Target, a four-helix bundle protein from an Acidobacteriota bacterium: MAAEGKRIKSFEDLFIFREARELAKLVYAFTRQGPAAKDWGFVDQIRRSAVSVLSNIAEGFDRQSRPEFIRALFIARGSCAEVRAQLLVVLDQKYLPAKDHEEMSARCRRLSAGIYNLIRHLRRPISAKITNA

Starting design, an 82-residue minibinder: DESDESILFLIFEAVAFFAPDMSDEDMDEFEQALKEVLERGASNEEVEEVVAKFQEEQGLSPEDSEKVMDEAREILREFRGQ

Computed backbone of the complex, before any changes:
Amino acid sequence: MAAEGKRIKSFEDLFIFREARELAKLVYAFTRQGPAAKDWGFVDQIRRSAVSVLSNIAEGFDRQSRPEFIRALFIARGSCAEVRAQLLVVLDQKYLPAKDHEEMSARCRRLSAGIYNLIRHLRRPISAKITNA
Amino acid sequence: DESDESILFLIFEAVAFFAPDMSDEDMDEFEQALKEVLERGASNEEVEEVVAKFQEEQGLSPEDSEKVMDEAREILREFRGQ
């Protein structure tokens, strides 16, 4: 089986996972120093939310079950929404320059949409393509 | 072929990430085009051309298109055995 073709071996192969990981890196970066760093309660919350996105993607993928992966992806999208909401606090408190805040918000919106598009793909029956040919 | 199936899934996933308004019809069209090019054993460059055409049709920014194309190249390298 493995000798005839390569399979996806790890959740690390997933683009949404790598983007979720990048989001977490950026959250840790701006919360490590600067205006947000002393707001320890907020820092703890936004870091947990950001890590939860990648964690749910990984857990869902490793269950190797399409319905369970879809369920985990919905949870990951919910955690992404938490980060989006918390970025509004970042905006209000001026924890990031406006340009950096917009970039973070755009990343969250893209990640949320990307997760949803993968869910759409995983839910689709394959029969529609046959009728179009 | 499990390699073609993996390539198809991963490239589709990467493109879908950057095309938030992709219609169901566009999803089907892209997936079918990728499947056809992969099944005939086309070169990496030919697969990349399918991706590039779809990116243009979906209106991806130059920055997003570059990210998707870099991802597609890496997937092809990894799953086709170089």

The site on the target included the loop residues R7 to K9, the stretch from D13 to E19, and a helix face running from R110 to H121, followed by R124. The binder laid helix 1 across this surface, with helix 2 near target R120 and R124, and helix 4 near target R7 and F15.

Every structure and outcome here was computed, not measured in an assay. All swaps are in the binder, and each mutant was compared with the parent, the best design at that point.

## Mutant 1

P20→Q + M27→T was predicted to bind worse. In helix 2, M27 had rested against target N117 and R120, whereas the shorter threonine only grazed R124. Loop residue Q20 gained contact with target R110 and A113, but binder D24 lost its salt bridge to R124. The thinner helix 2 contact may explain the result.

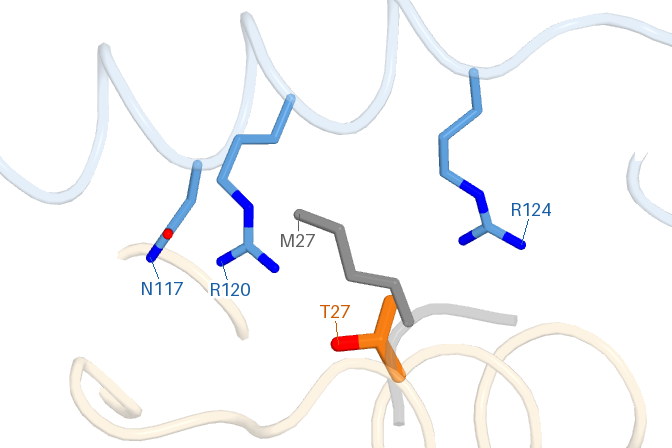
M27→T beside target N117, R120 and R124, with the old side chain gray, the new one orange and the target's residues blue. Only one of the repeated predictions is pictured each time, with dashes for its possible hydrogen bonds; the text goes by what most predictions agree on, which may be fewer bonds.

## Mutant 2

F9→L + F17→Y, both in helix 1, was predicted to strengthen binding and became the parent. Y17 kept an aromatic ring against target F15, R110 and L111, and added a hydrogen bond to E19, which phenylalanine's side chain cannot make. L9 touched only target I8, giving up L14, L118 and H121. The hydroxyl is a plausible source of the gain, though neither swap was tested alone.

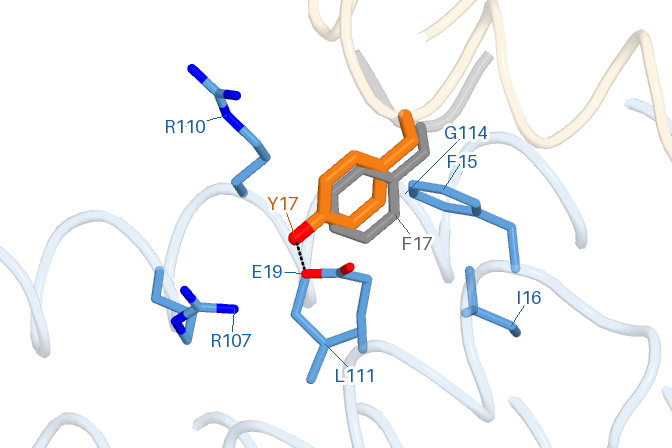
F17→Y among target F15, E19, R110 and L111.

## Mutant 3

S3→V + F12→M left predicted binding about the same. In helix 1, V3 replaced a backbone hydrogen bond to target K6 with a packing contact, and M12 leaned on target H121 as phenylalanine had. The pose shifted, but position 12 apparently did not require a ring.

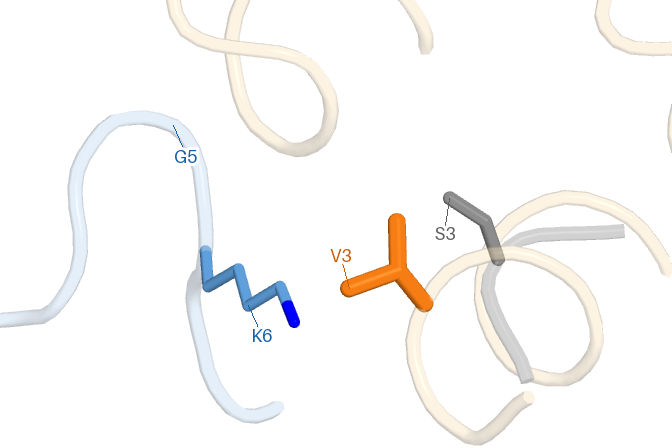
S3→V next to target G5 and K6.

## Mutant 4

With E31→D + K35→R, predicted binding hardly changed. E31 had made a hydrogen bond to target H121 and a salt bridge to R124, while the shorter aspartate just brushed H121. R35 did not retain the lysine's contacts with target S127 and I130. These helix 2 interactions therefore seemed dispensable.

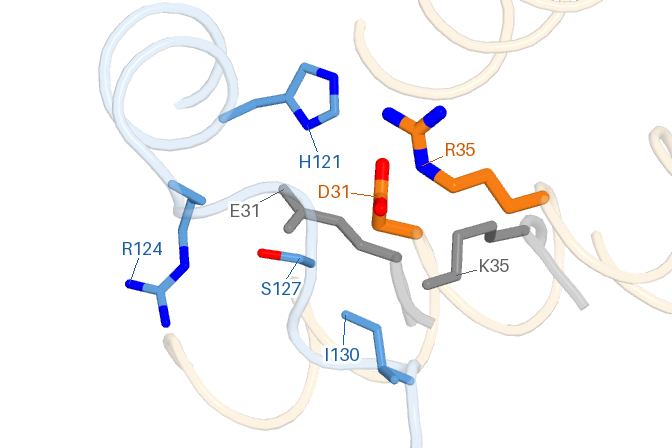
E31→D + K35→R near target H121, R124, S127 and I130.

## Mutant 5

E2→M + E13→L was predicted to weaken binding. From the middle of helix 1, E13 had hydrogen-bonded to the backbone of target F15 and I16. Leucine has no polar group for this and lay against target L118 instead, which may have outweighed M2's new packing with target R7.

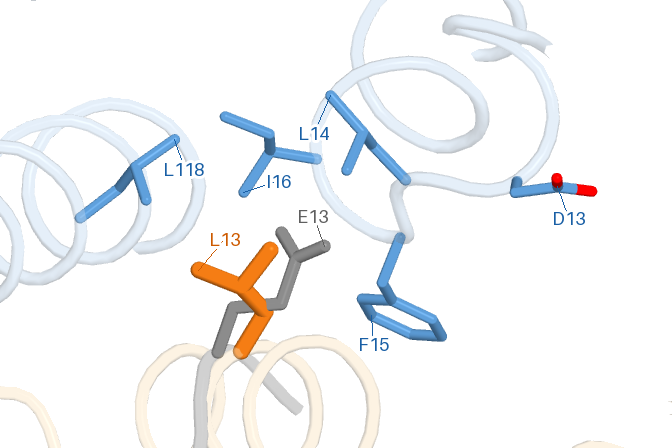
E13→L with target L14, F15, I16 and L118.

## Mutant 6

A16→L + E31→H was predicted to bind better and replaced the parent. In helix 1, L16 kept the backbone hydrogen bond to target N117 and reached further, to H121. H31 also lay against H121, without the glutamate's hydrogen bond or its salt bridge to R124. Fuller packing around H121 may have helped, although the pose also shifted, bringing binder S6 and L9 onto target K9.

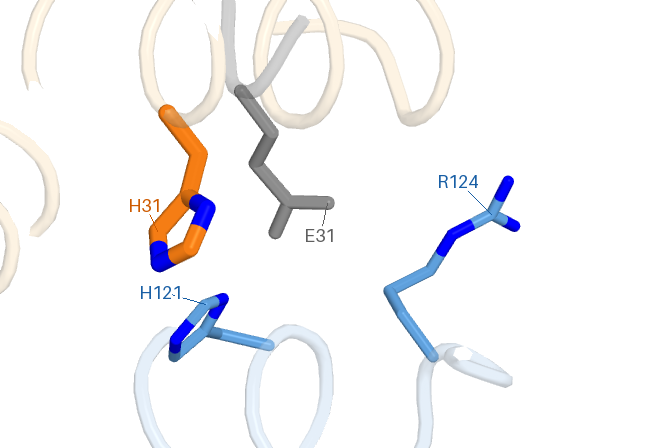
E31→H beside target H121 and R124.

## Mutant 7

F12→H + M27→N was predicted to bind far worse. H12 added a hydrogen bond to target H121, but N27 lost methionine's packing with R120 and scarcely reached H121. Both swaps made the surface facing H121 more polar, which probably suited it poorly. The binder's packing on target K9 also disappeared.

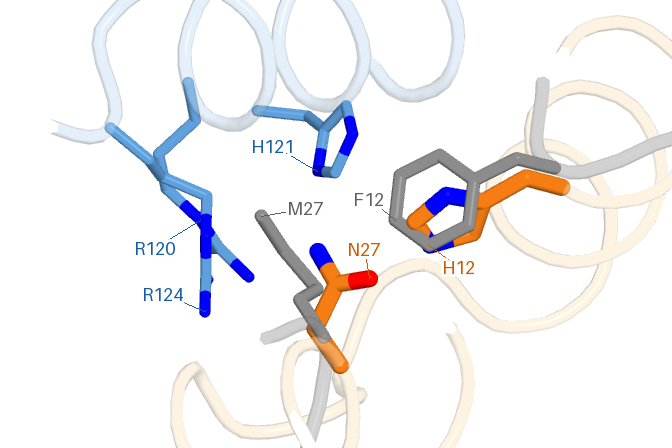
F12→H + M27→N around target R120, H121 and R124.

## Mutant 8

E13→V + E78→K made little difference to predicted binding. V13 gave up the hydrogen bonds to the target backbone but still touched I16 and L118. In helix 4, K78 exchanged a salt bridge with target R7 for one with D13, despite sitting near R7's like charge. Either valine was tolerated or the lysine compensated.

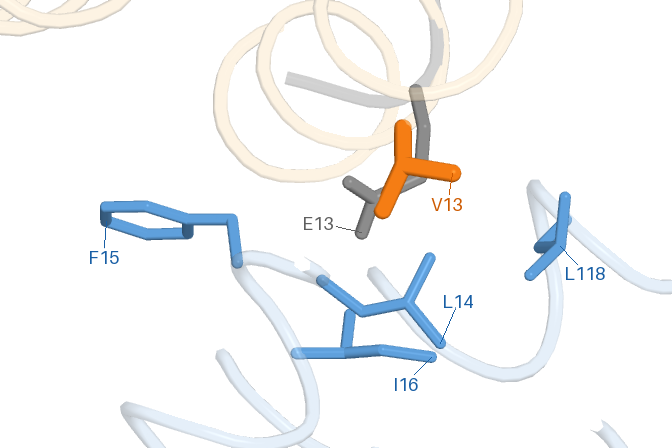
E13→V facing target L14, F15, I16 and L118.

## Mutant 9

E13→R + L16→F was predicted to weaken binding greatly. The complex could not be modelled reliably, so the new contacts are unknown. Arginine reversed the charge of a side chain that had accepted hydrogen bonds from the target backbone, and phenylalanine may have crowded target N117.

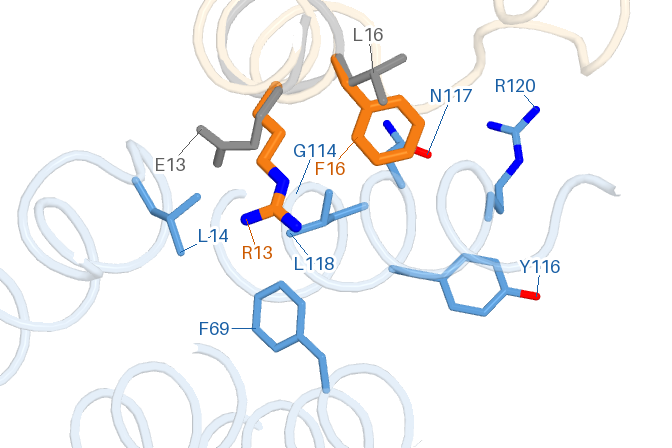
E13→R + L16→F laid onto the parent's pose, near target L14, N117, L118 and R120.

## Mutant 10

Predicted binding was also far worse for E13→R + F18→W. Again the binder's placement was uncertain. Arginine at 13 was the shared suspect, but tryptophan also enlarged a helix 1 side chain that had rested on target F15.

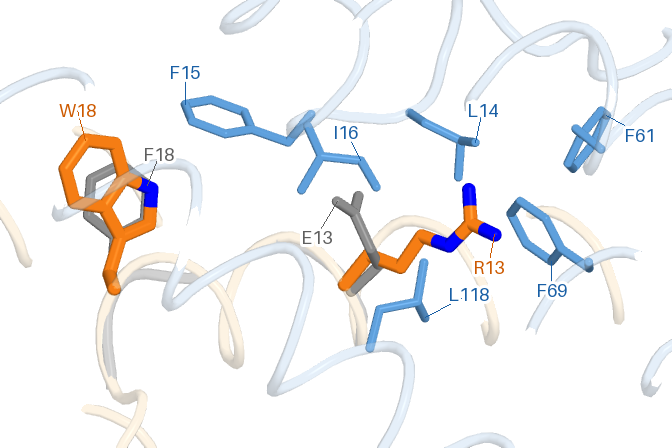
E13→R + F18→W superimposed on the parent's pose, with target L14, F15, I16 and L118.

## Mutant 11

E13→Q + Y17→L was predicted to bind much worse. Q13 preserved the hydrogen bonds to the backbone of target F15 and I16, but lost packing with L14, I16 and L118. L17 no longer reached target I16, L111 or G114. Losing the broad ring may have mattered, as may losing the charge at 13.

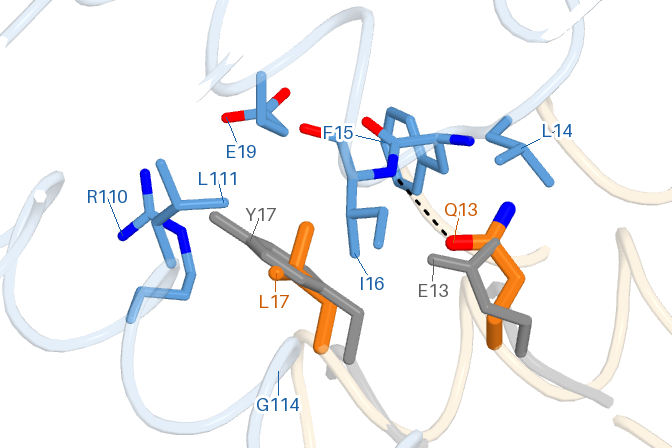
E13→Q + Y17→L among target F15, I16, E19, R110 and L111.

## Mutant 12

A large weakening of binding was predicted for E13→W + D28→Y. W13 lay against target L14, F69 and L118, without the hydrogen bonds to the backbone. In helix 2, Y28 forfeited the salt bridge to target R124 and only skimmed I126. Aromatic bulk apparently did not make up for these polar interactions.

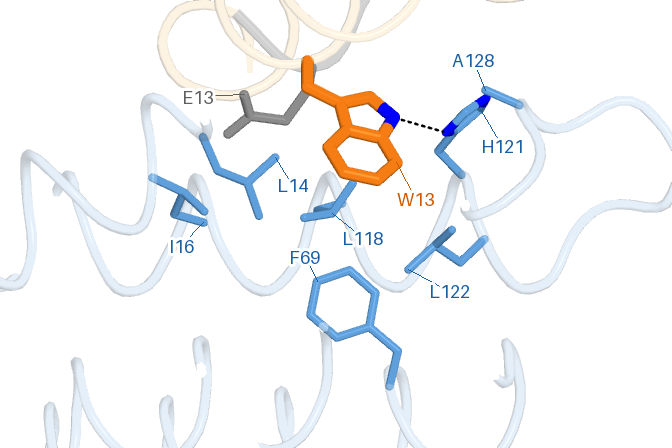
E13→W near target L14, F69, L118 and H121.

## Mutant 13

F18→W + K35→T was predicted to bind far worse. W18 stayed on target F15 and added R110, while T35 lost only a marginal contact with target K129. The contacts do not explain so large a drop.

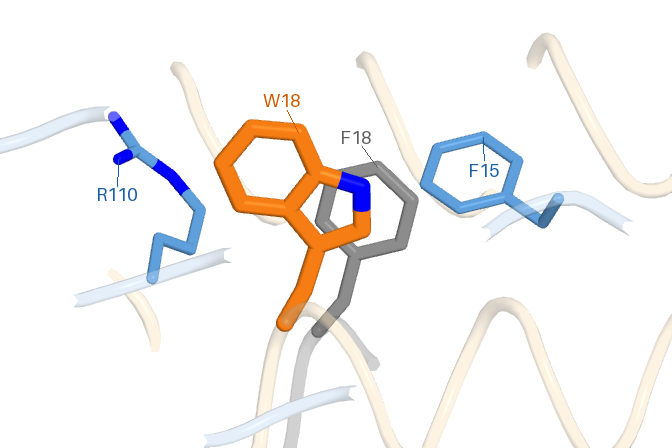
F18→W beside target F15 and R110.

## Mutant 14

A14→V + D28→R was predicted to weaken binding sharply. In helix 1, V14 pressed more closely on target F15 than alanine had. R28 broke the salt bridge to target R124, and binder D24 also stopped packing against that arginine. A positive charge facing this basic patch was a likely liability.

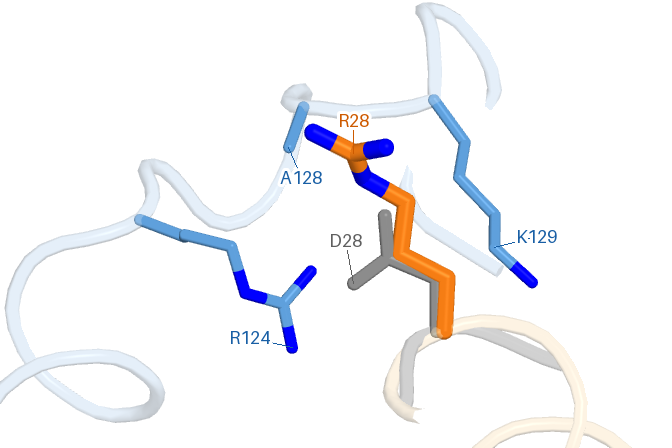
D28→R near target R124, A128 and K129.

## Mutant 15

For Y17→V + S23→D, predicted binding was much worse. V17 retained target F15, R110 and G114 but lost I16, E19 and L111. Loop position 23 only grazed target R120 before and after, so the smaller side chain at 17 was the likelier cause, consistent with mutant 11.

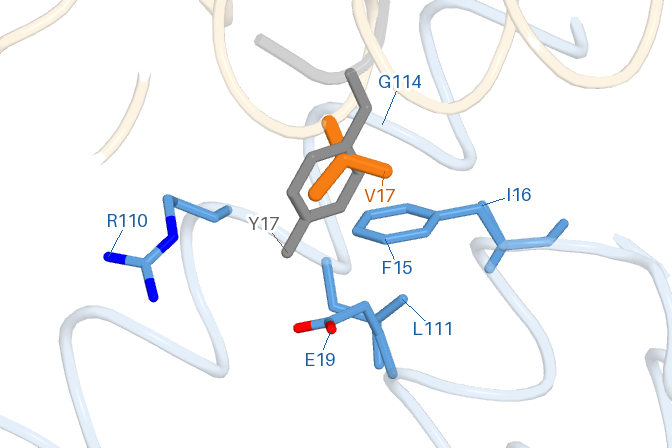
Y17→V with target F15, I16, E19, R110, L111 and G114.

## Mutant 16

E13→A + F79→Y was predicted to bind worse. In helix 4, Y79 stayed against target R7 and K9 and added a hydrogen bond to D13. A13 touched only target L118, losing the hydrogen bonds and the packing along L14 to I16, which may have cost more than the hydroxyl supplied.

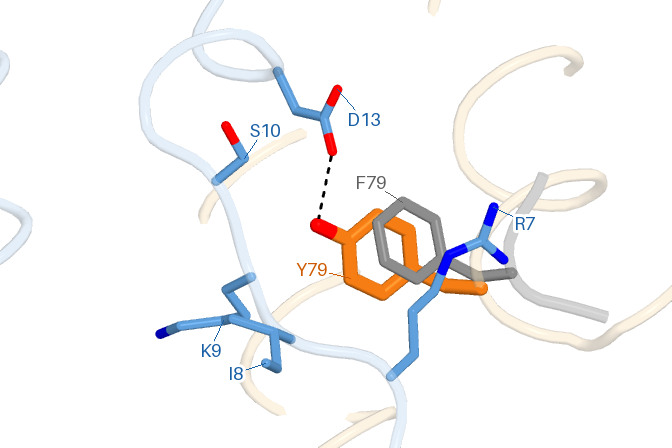
F79→Y beside target R7, K9 and D13.

## Mutant 17

F12→M + L16→Q was predicted to weaken binding greatly. Both new residues kept their predecessors' contacts, M12 with target H121 and Q16 with N117 and H121, although the binder's packing on target K9 was lost. F12→M had appeared harmless in mutant 3, on an earlier parent, so suspicion falls on the polar glutamine replacing leucine.

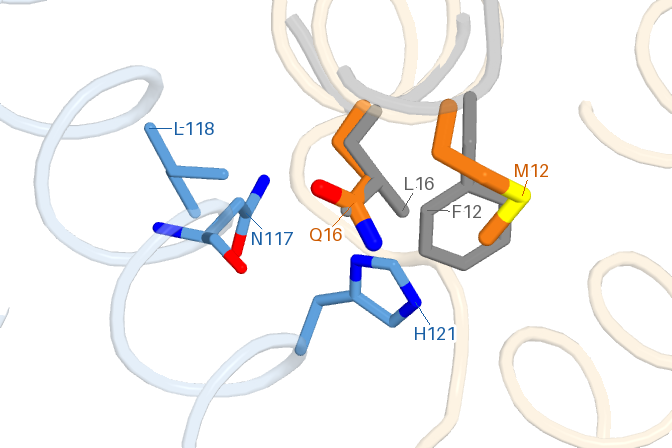
F12→M + L16→Q around target N117, L118 and H121.

## The final design

Mutant 6 was the best overall, carrying F9→L + A16→L + F17→Y + E31→H. It was predicted to bind far better than the starting design, with a confidently modelled interface.

Final sequence: DESDESILLLIFEAVLYFAPDMSDEDMDEFHQALKEVLERGASNEEVEEVVAKFQEEQGLSPEDSEKVMDEAREILREFRGQ

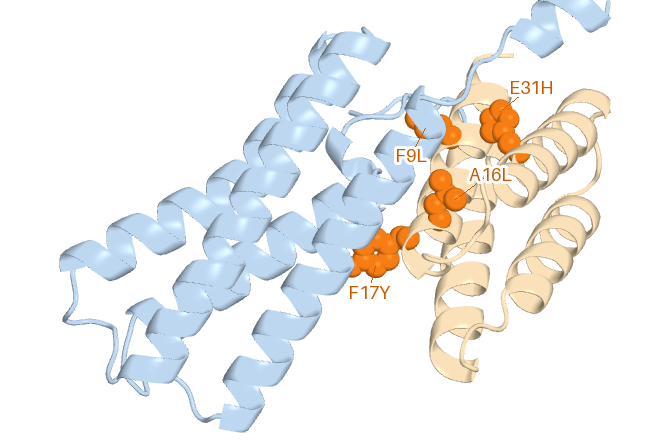
The whole final complex, with the target pale blue, the binder pale orange and the side chains that differ from the start as orange spheres.

## What the target wants

Because swaps came in pairs, the preferences at single positions are inferences. In helix 1, the predictions favored an aromatic side chain at binder position 17, preferably tyrosine, spanning target F15, E19, R110 and L111. They favored glutamate at 13, hydrogen-bonded to the backbone of target F15 and I16, although valine held level when paired with K78. Phenylalanine at 18 was the safer partner for target F15.

Around target N117, R120 and H121, the predictions favored largely nonpolar packing from binder L16, F12 and M27, with H31 alongside. Binder D24 and D28 supplied the negative charge to complement target R120 and R124.

The predictions argued against arginine or tryptophan at binder position 13, smaller aliphatic residues at 17, tryptophan at 18, polar replacements at 12, 16 or 27, and removing the acid at 28.